The binder covered a helical face of its target, a four helix bundle protein from Nostocales. Lysines and arginines were spread along this surface, interspersed with serines and nonpolar side chains.

Target sequence: MNYAPINERTFEFAVRITKLCSYLDKQPGTPRLLAAQLFRSGTSIGANIEESRSAESDKDFVSKQSIALKEARETKYWLKLLVKSEIVPSEKIADMVDECEQLMRIIAKSIVTTKGKMKNN

Starting binder, a 78-residue minibinder: DELEEFYADWSDEELDEFIAHDEQLIEFALEELGIDPEEFDFDADPEDIDGSDDPEIREEAIDLVREYQALRRVRARR

The predicted pose of the binder on its target:
């Protein structure tokens, strides 16, 4: 079990995304085009988690976390597309898909918890 | 309804945002339960959600759908 804080995990995930996208960018055509999409969504997860740390209210926190969840869902789609289209072998990115899914669960739970606090306050 | 009273004085913009947030969370929970979100009836009784293999996620999905429906009812009265 990875016990690192969510902001550290999303940053490390963004590093892995950056490296994968650099690899894809060396291949002309479709891999390069998909790299652009994956790069934007995959690095945006951590950026929005970081912005949520300075949220002005619980409503603002939920909004920023919800953006991060949306970006994580999109990132998982691109990673699965790379595997299904055989651009990247599944064994190369299976750990990234698993980490993305874990991050989604953490973010979703954080949103639910915060919404519960709002109603009990 | 207690949920409707809680949301009653929220702005239209806040209601619309949280409806969208709940749709996303519901879709994620349904996928975890193996339910196709495109075939899910968001207006149906949430107690009908099948999730005996994962009761914790099922309970979350039920709560989210109830909240979504309450938000929609508050929004619709405007």
């Amino acid at each position: 079990m990875n016990y690192a804080p969510i902001n550290e995990r999303t940053f490390e995930f963004a590093v892995r995304i950056t490296k994968l996208c650099s690899y894809l960018d060396k291949q002309p055509g479709t891999p390069r085009l998909l790299a652009a999409q994956l790069f934007r969504s995959g690095t945006s997860i951590g950026a929005n988690i970081e912005e949520s740390r300075s949220a002005e209210s619980d409503k603002d926190f939920v909004s920023k976390q919800s953006i991060a969840l949306k970006e994580a869902r999109e990132t998982k789609y691109w990673l699965k597309l790379l595997v299904k289209s055989e651009i990247v072998p599944s064994e190369k990115i299976a750990d990234m898909v698993d980490e993305c899914e874990q991050l989604m669960r953490i973010i979703a739970k954080s949103i639910v918890t915060t919404k519960g606090k709002m109603k009990n306050n | 309804d207690e949920l409707e009273e809680f949301y009653a004085d929220w702005s239209d913009e806040e209601l619309d945002e949280f409806i969208a947030h709940d749709e996303q969370l519901i879709e994620f929970a349904l996928e975890e339960l193996g339910i196709d979100p495109e075939e899910f009836d968001f207006d149906a009784d949430p107690e009908d959600i099948d999730g005996s293999d994962d009761p914790e996620i099922r309970e979350e999905a039920i709560d989210l759908v109830r909240e979504y429906q309450a938000l929609r009812r508050v929004r619709a009265r405007r």

The binder laid its second helix along the target segments K59–R73 and M104–K119, with further contacts from its first helix, a loop and its third helix. All structures and changes in binding were computed by a model, not measured in the laboratory. Each variant was made from, and compared with, the best design so far, called the incumbent.

## Variant 1: position 10

W10N made the binder far less likely to bind, by the model. The loop tryptophan had rested against the target's K59 and M118. The binder now adopted a different pose, with the asparagine hydrogen-bonded to target S66 and K115. The large ring had probably helped to set the original placement.

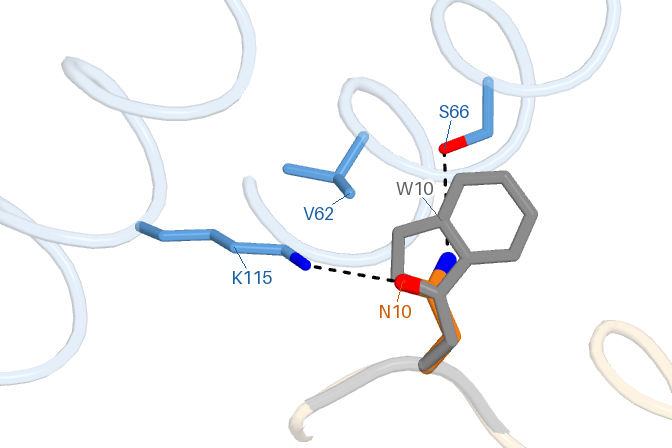
W10N near target V62, S66 and K115, with the old binder laid onto the new pose, the old side chain gray, the new one orange and target residues blue. Each close-up shows one of several predicted models, with close polar atoms joined by dashes; only those that persist from model to model count as bonds in the text.

## Variant 2: positions 6 and 18

With F6P/F18Y, the model judged binding less likely. In the first helix, proline gave up the phenylalanine's packing against target M118 and K119. In the second, tyrosine kept the contacts with target K59, V62 and M118 and added a hydrogen bond to the K59 backbone. Lost packing or proline's strain on a helix could have been responsible, although tyrosine was not cleared.

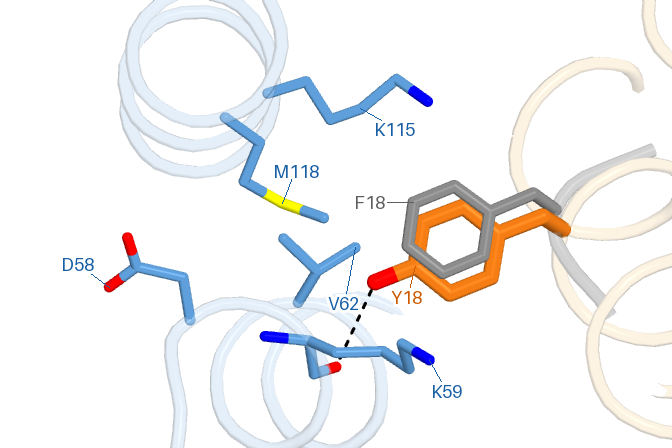
F18Y with target D58, K59, V62, K115 and M118.

## Variant 3: position 67

E67R left the design much less likely to bind in the model. The glutamate, on the third helix, had formed salt bridges with target K115 and K119. Arginine presumably turned that attraction into repulsion, and the binder could no longer be placed reliably.

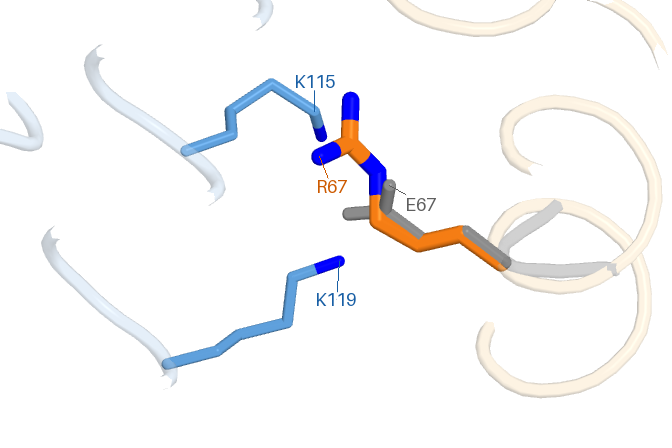
E67R laid onto the earlier pose, beside target K115 and K119.

## Variant 4: position 18

The model rated F18L far less likely to bind, and found no convincing arrangement of the complex. Phenylalanine had lain against target K59, V62 and M118. Leucine is also hydrophobic, so the loss suggested that this site needed the reach or flat face of a ring.

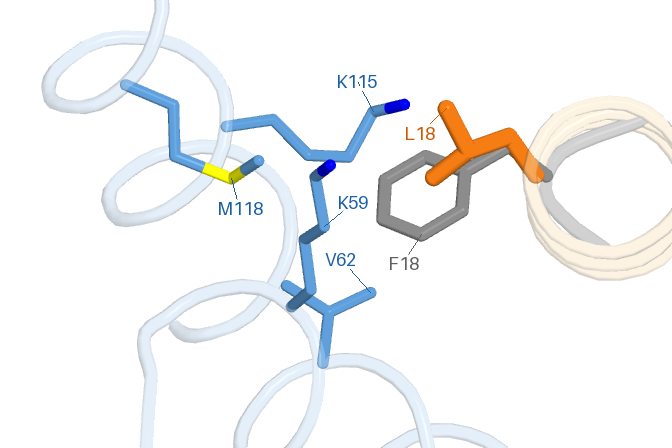
F18L laid onto the earlier pose, among target K59, V62, K115 and M118.

## Variant 5: position 24

Q24L was more likely to bind, by the model, and became the incumbent. Glutamine, in the second helix, had hydrogen-bonded to the backbone of target S66 and K70 while touching L69 and K70. Leucine kept only the packing, and the binder's F18 gained contact with target K115. In this setting, nonpolar contact apparently made up for the hydrogen bonds.

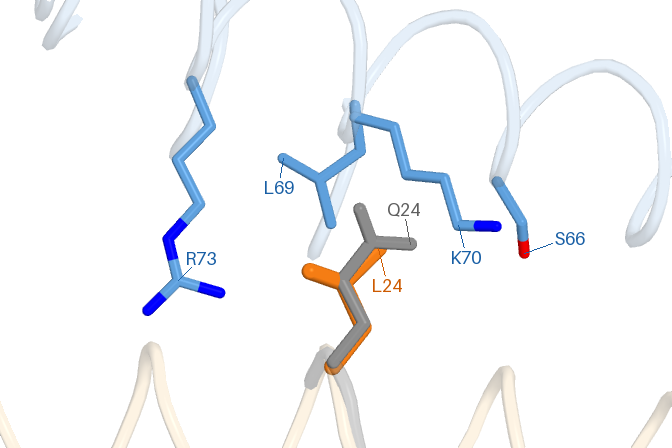
Q24L with target S66, L69, K70 and R73.

## Variant 6: positions 17 and 18

E17Q/F18Y made predicted binding much less likely. The incumbent's E17 had hydrogen-bonded to target S63, whereas glutamine found no lasting partner. Tyrosine again bonded to the target's K59 backbone and touched V62 and M118, but lost the packing on K59 and K115. The binder's H21 also lost its hydrogen bond to target S66. The hydroxyl may have pulled the ring out of position, though neither substitution was tested alone.

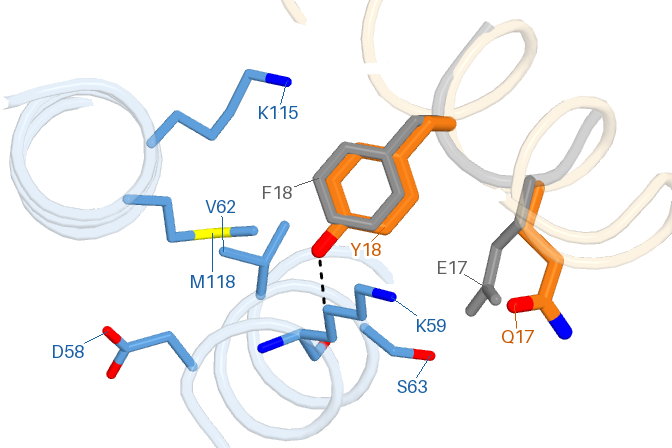
F18Y and E17Q with target D58, K59, V62, S63, K115 and M118.

## Variant 7: position 18

For F18T, binding was far less likely by the model, and the binder's placement became uncertain. Small, polar threonine could hardly span target K59, V62, K115 and M118 as phenylalanine had, and its branched side chain is poorly suited to helices. Like leucine, it pointed to a need for a broad side chain.

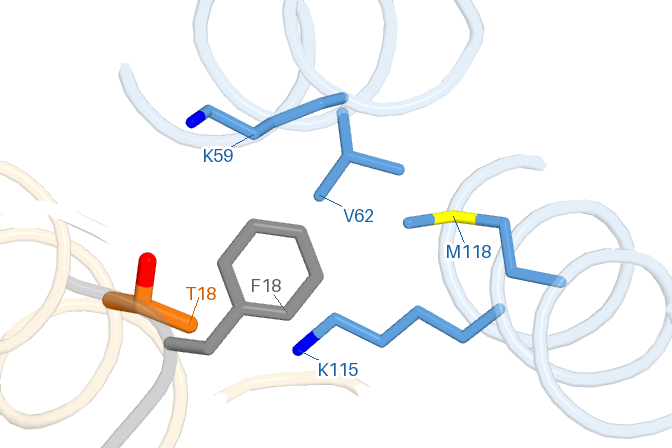
F18T with target K59, V62, K115 and M118.

## Variant 8: positions 18 and 21

F18W/H21Q was judged more likely to bind and was carried forward alongside Q24L. Tryptophan presented a larger ring to the same target residues, K59, V62, K115 and M118. Histidine had touched target V62, S63 and S66, hydrogen-bonding to the last; glutamine lay against S66 and K115 and bonded to K115 instead. The binder's L64 also reached target V112. Fuller packing and the new hydrogen bond were both plausible contributors, and their effects could not be separated.

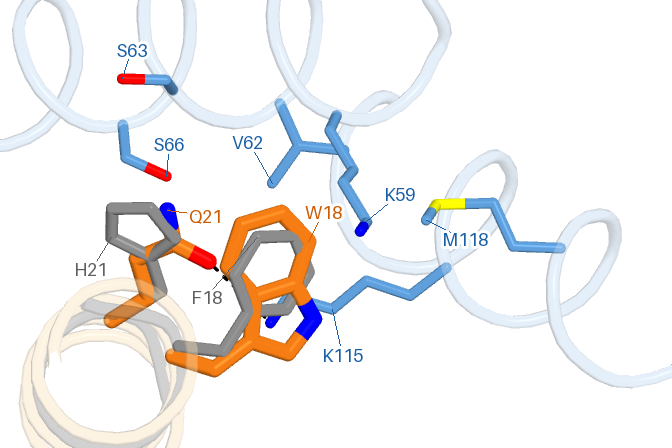
F18W and H21Q with target K59, V62, S63, S66, K115 and M118.

## Variant 9: positions 21 and 27

The pair Q21V/E27V was far less likely to bind, by the model. V21 touched target V62 and S66 but could not hydrogen-bond to K115. V27 only grazed target R73, whose salt bridge passed from the binder's E27 to its E31. Binder L24 lost contact with target R73, and L64 with target V112. Lost polar contacts may have been compounded by valine's weak preference for helices.

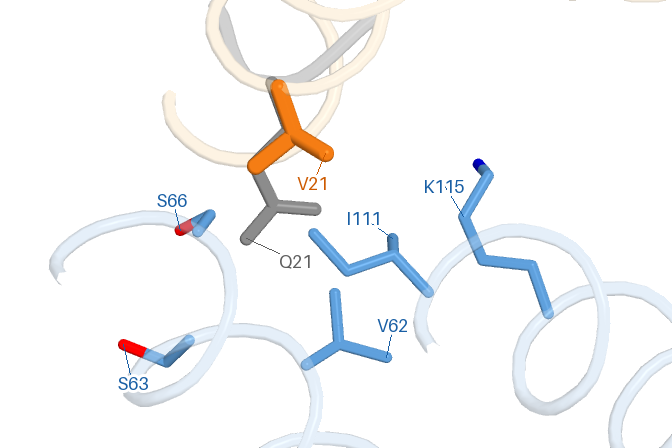
Q21V with target V62, S63, S66, I111 and K115.

## Variant 10: position 6

F6A was much less likely to bind, according to the model. Alanine made no sustained contact where phenylalanine had covered target M118 and K119, and the binder's W10 also came away from M118. Since alanine suits helices well, the missing ring was the likely cause, perhaps partly because it had supported W10.

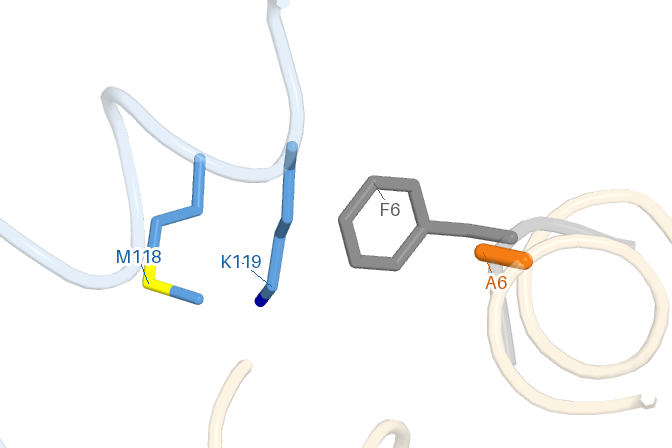
F6A with target M118 and K119.

## Variant 11: positions 18 and 28

After W18F/F28D, the model considered binding far less likely and settled on no dependable pose. W18 had covered target K59, V62, K115 and M118, while F28, farther along the helix, had covered M104, R105 and A108. Phenylalanine had served at position 18 in earlier incumbents, so suspicion fell more on placing a charged aspartate against a largely nonpolar patch.

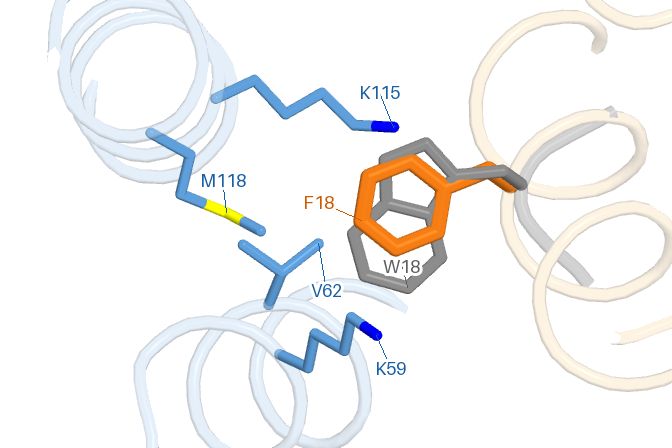
W18F laid onto the earlier pose, among target K59, V62, K115 and M118.

## Variant 12: position 24

L24Y was about as likely to bind as the incumbent, by the model, and was not kept. Leucine had touched target L69, K70 and R73; tyrosine retained K70 and R73. Elsewhere, binder E31 paired with target R73, while binder I57 packed against target R105 and E60 formed a salt bridge with it. These additions brought no net gain, and position 24 appeared tolerant of different shapes.

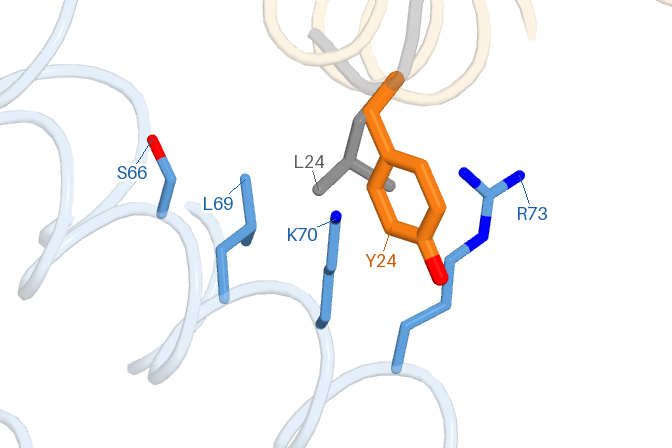
L24Y with target S66, L69, K70 and R73.

## Variant 13: positions 10 and 64

The model found W10N/L64Q far less likely to bind. Asparagine lost the tryptophan's contact with target M118 and scarcely reached K59, while glutamine, on the third helix, only brushed V112. Binder W18 left target V62 and Q21 lost its bond to target K115, although E31 gained a salt bridge with target R73. W10N had been damaging alone, so it may have accounted for much of the decline.

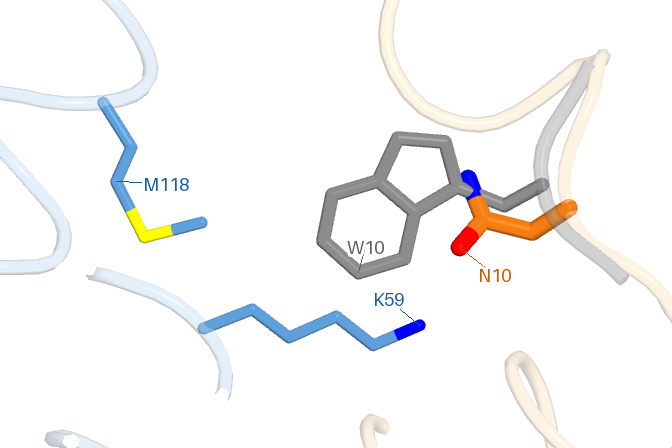
W10N with target K59 and M118.

## Variant 14: positions 14 and 22

E14V/D22H proved much less likely to bind in the model, which gave no trustworthy placement. These second-helix acids had formed salt bridges, E14 with target K59 and D22 with target K115. Neither valine nor a mostly neutral histidine offers a negative charge, so weaker attraction to the lysines was a reasonable explanation.

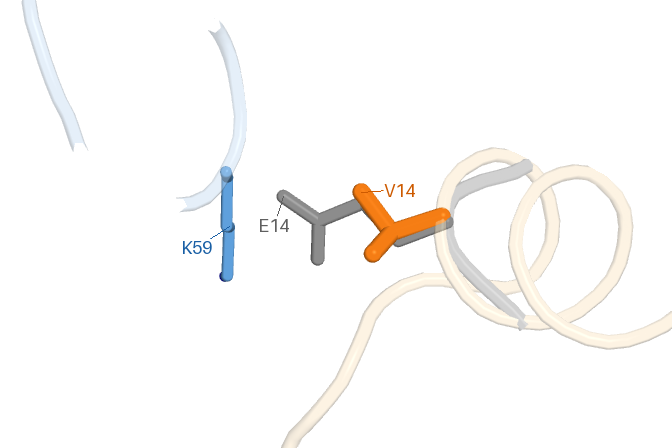
E14V laid onto the earlier pose, beside target K59.

## Variant 15: positions 17 and 28

E17T/F28L left the predicted likelihood of binding essentially unchanged, and the incumbent stayed. Threonine dropped the hydrogen bond to target S63, which therefore seemed dispensable here. Leucine kept the phenylalanine's contact with target M104 and exchanged R105 and A108 for L69. Taken with the aspartate variant, this suggested that position 28 needed a nonpolar side chain but not necessarily a ring.

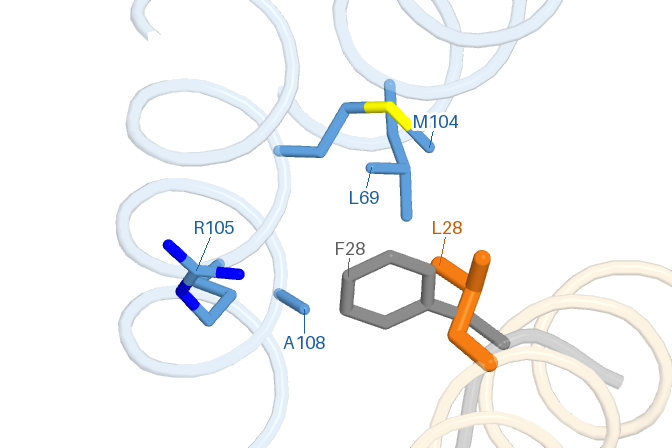
F28L with target L69, M104, R105 and A108.

## Variant 16: positions 14 and 25

With E14I/L25M, binding became far less likely, by the model. Isoleucine lost the glutamate's salt bridge and packing with target K59. Methionine kept the leucine's contacts with target A108 and I111, trading K115 for L69. Binder Q21 lost its bond to target K115, and L64 its contact with target V112. Replacing E14 had again accompanied a large decline, though never in isolation.

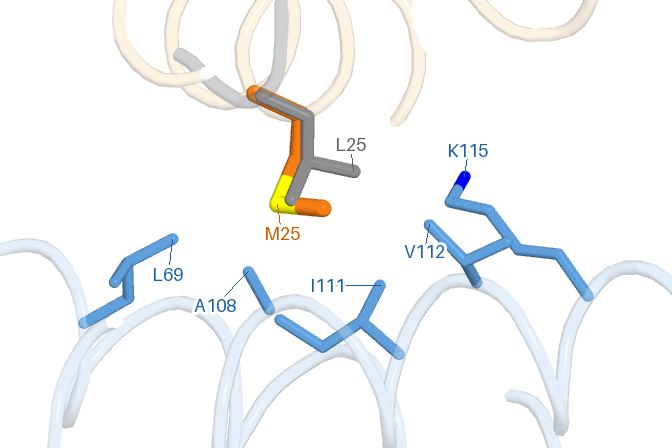
L25M with target L69, A108, I111, V112 and K115.

## Variant 17: positions 24 and 27

L24Q/E27Q was more likely to bind, by the model, and became the incumbent. The restored Q24 regained hydrogen bonds to the backbone of target S66 and K70, touching L69 and K70 but no longer R73. Q27 lay against target R73 in place of the glutamate's salt bridge, while binder E31 paired with R73 and E60 with target R105. Leucine had earlier outperformed glutamine at position 24, so either the preference depended on neighboring residues or E27Q supplied the gain.

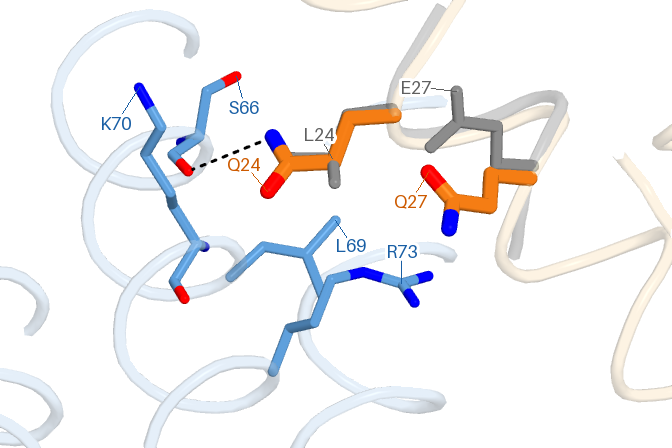
L24Q and E27Q with target S66, L69, K70 and R73.

## Variant 18: positions 17 and 31

E17N/E31Y was less likely to bind, in the model's estimate. Neither new side chain held on to the target, removing the hydrogen bond to S63 and the salt bridge with R73. Binder Q27 switched from packing to hydrogen bonding with target R73, and Q24 touched that arginine, but E60 lost its bridge to target R105. Because the S63 bond had seemed expendable earlier, the missing charge at position 31 was the likelier cause.

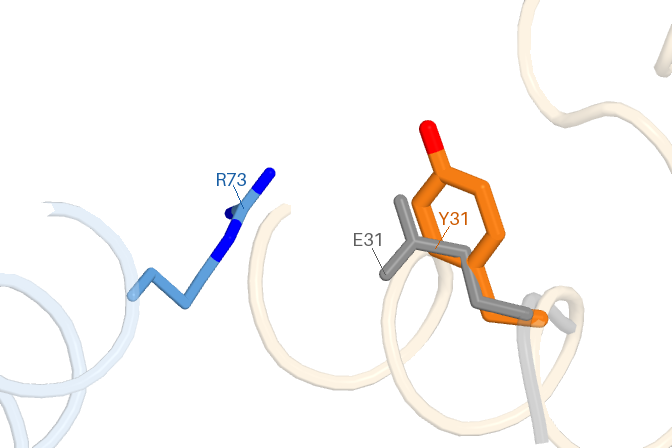
E31Y with target R73.

## The resulting design

The best design was variant 17, which differed from the start by F18W/H21Q/E27Q, position 24 having returned to glutamine. By the model it was far more likely to bind than the starting binder, and its interface was predicted with confidence.

Final sequence: DELEEFYADWSDEELDEWIAQDEQLIQFALEELGIDPEEFDFDADPEDIDGSDDPEIREEAIDLVREYQALRRVRARR

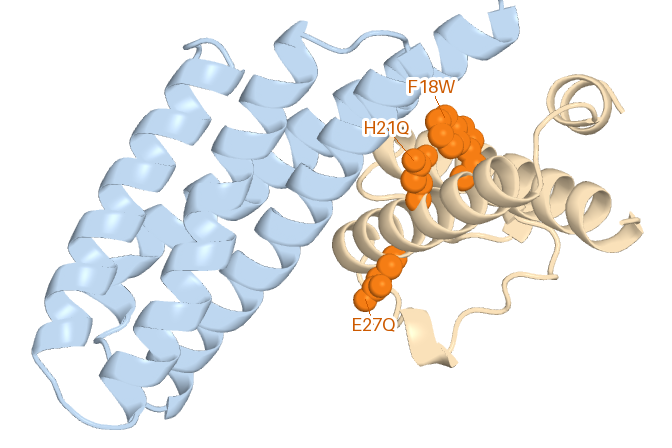
The final complex, with the target pale blue, the binder pale orange and the side chains that differ from the start as orange spheres.

## What the target wanted

The predictions favored large aromatic side chains at binder positions 6, 10 and 18, gathered around target M118, V62 and the hydrocarbon stems of nearby lysines. Shrinking any of them alone was very costly. At position 18, phenylalanine and tryptophan served, while tyrosine appeared only in poorer variants. Farther along, the best design placed nonpolar residues at 25, 28 and 64 against target L69, M104, A108, I111 and V112.

Around this packing, the predictions favored acids facing the target's positive charges. The evidence was clearest for binder E67, opposite K115 and K119. Support for E14 opposite K59, D22 opposite K115 and E31 opposite R73 came only from paired substitutions. Glutamine suited positions 21 and 27 in the combinations tried, while 24 accepted polar and nonpolar side chains alike.

The changes to avoid, by the model, were trimming the aromatic cluster and reversing the charge at 67. Less certainly, the predictions also disfavored aspartate at 28 and branched nonpolar residues in place of the polar contacts at 14, 21 and 27.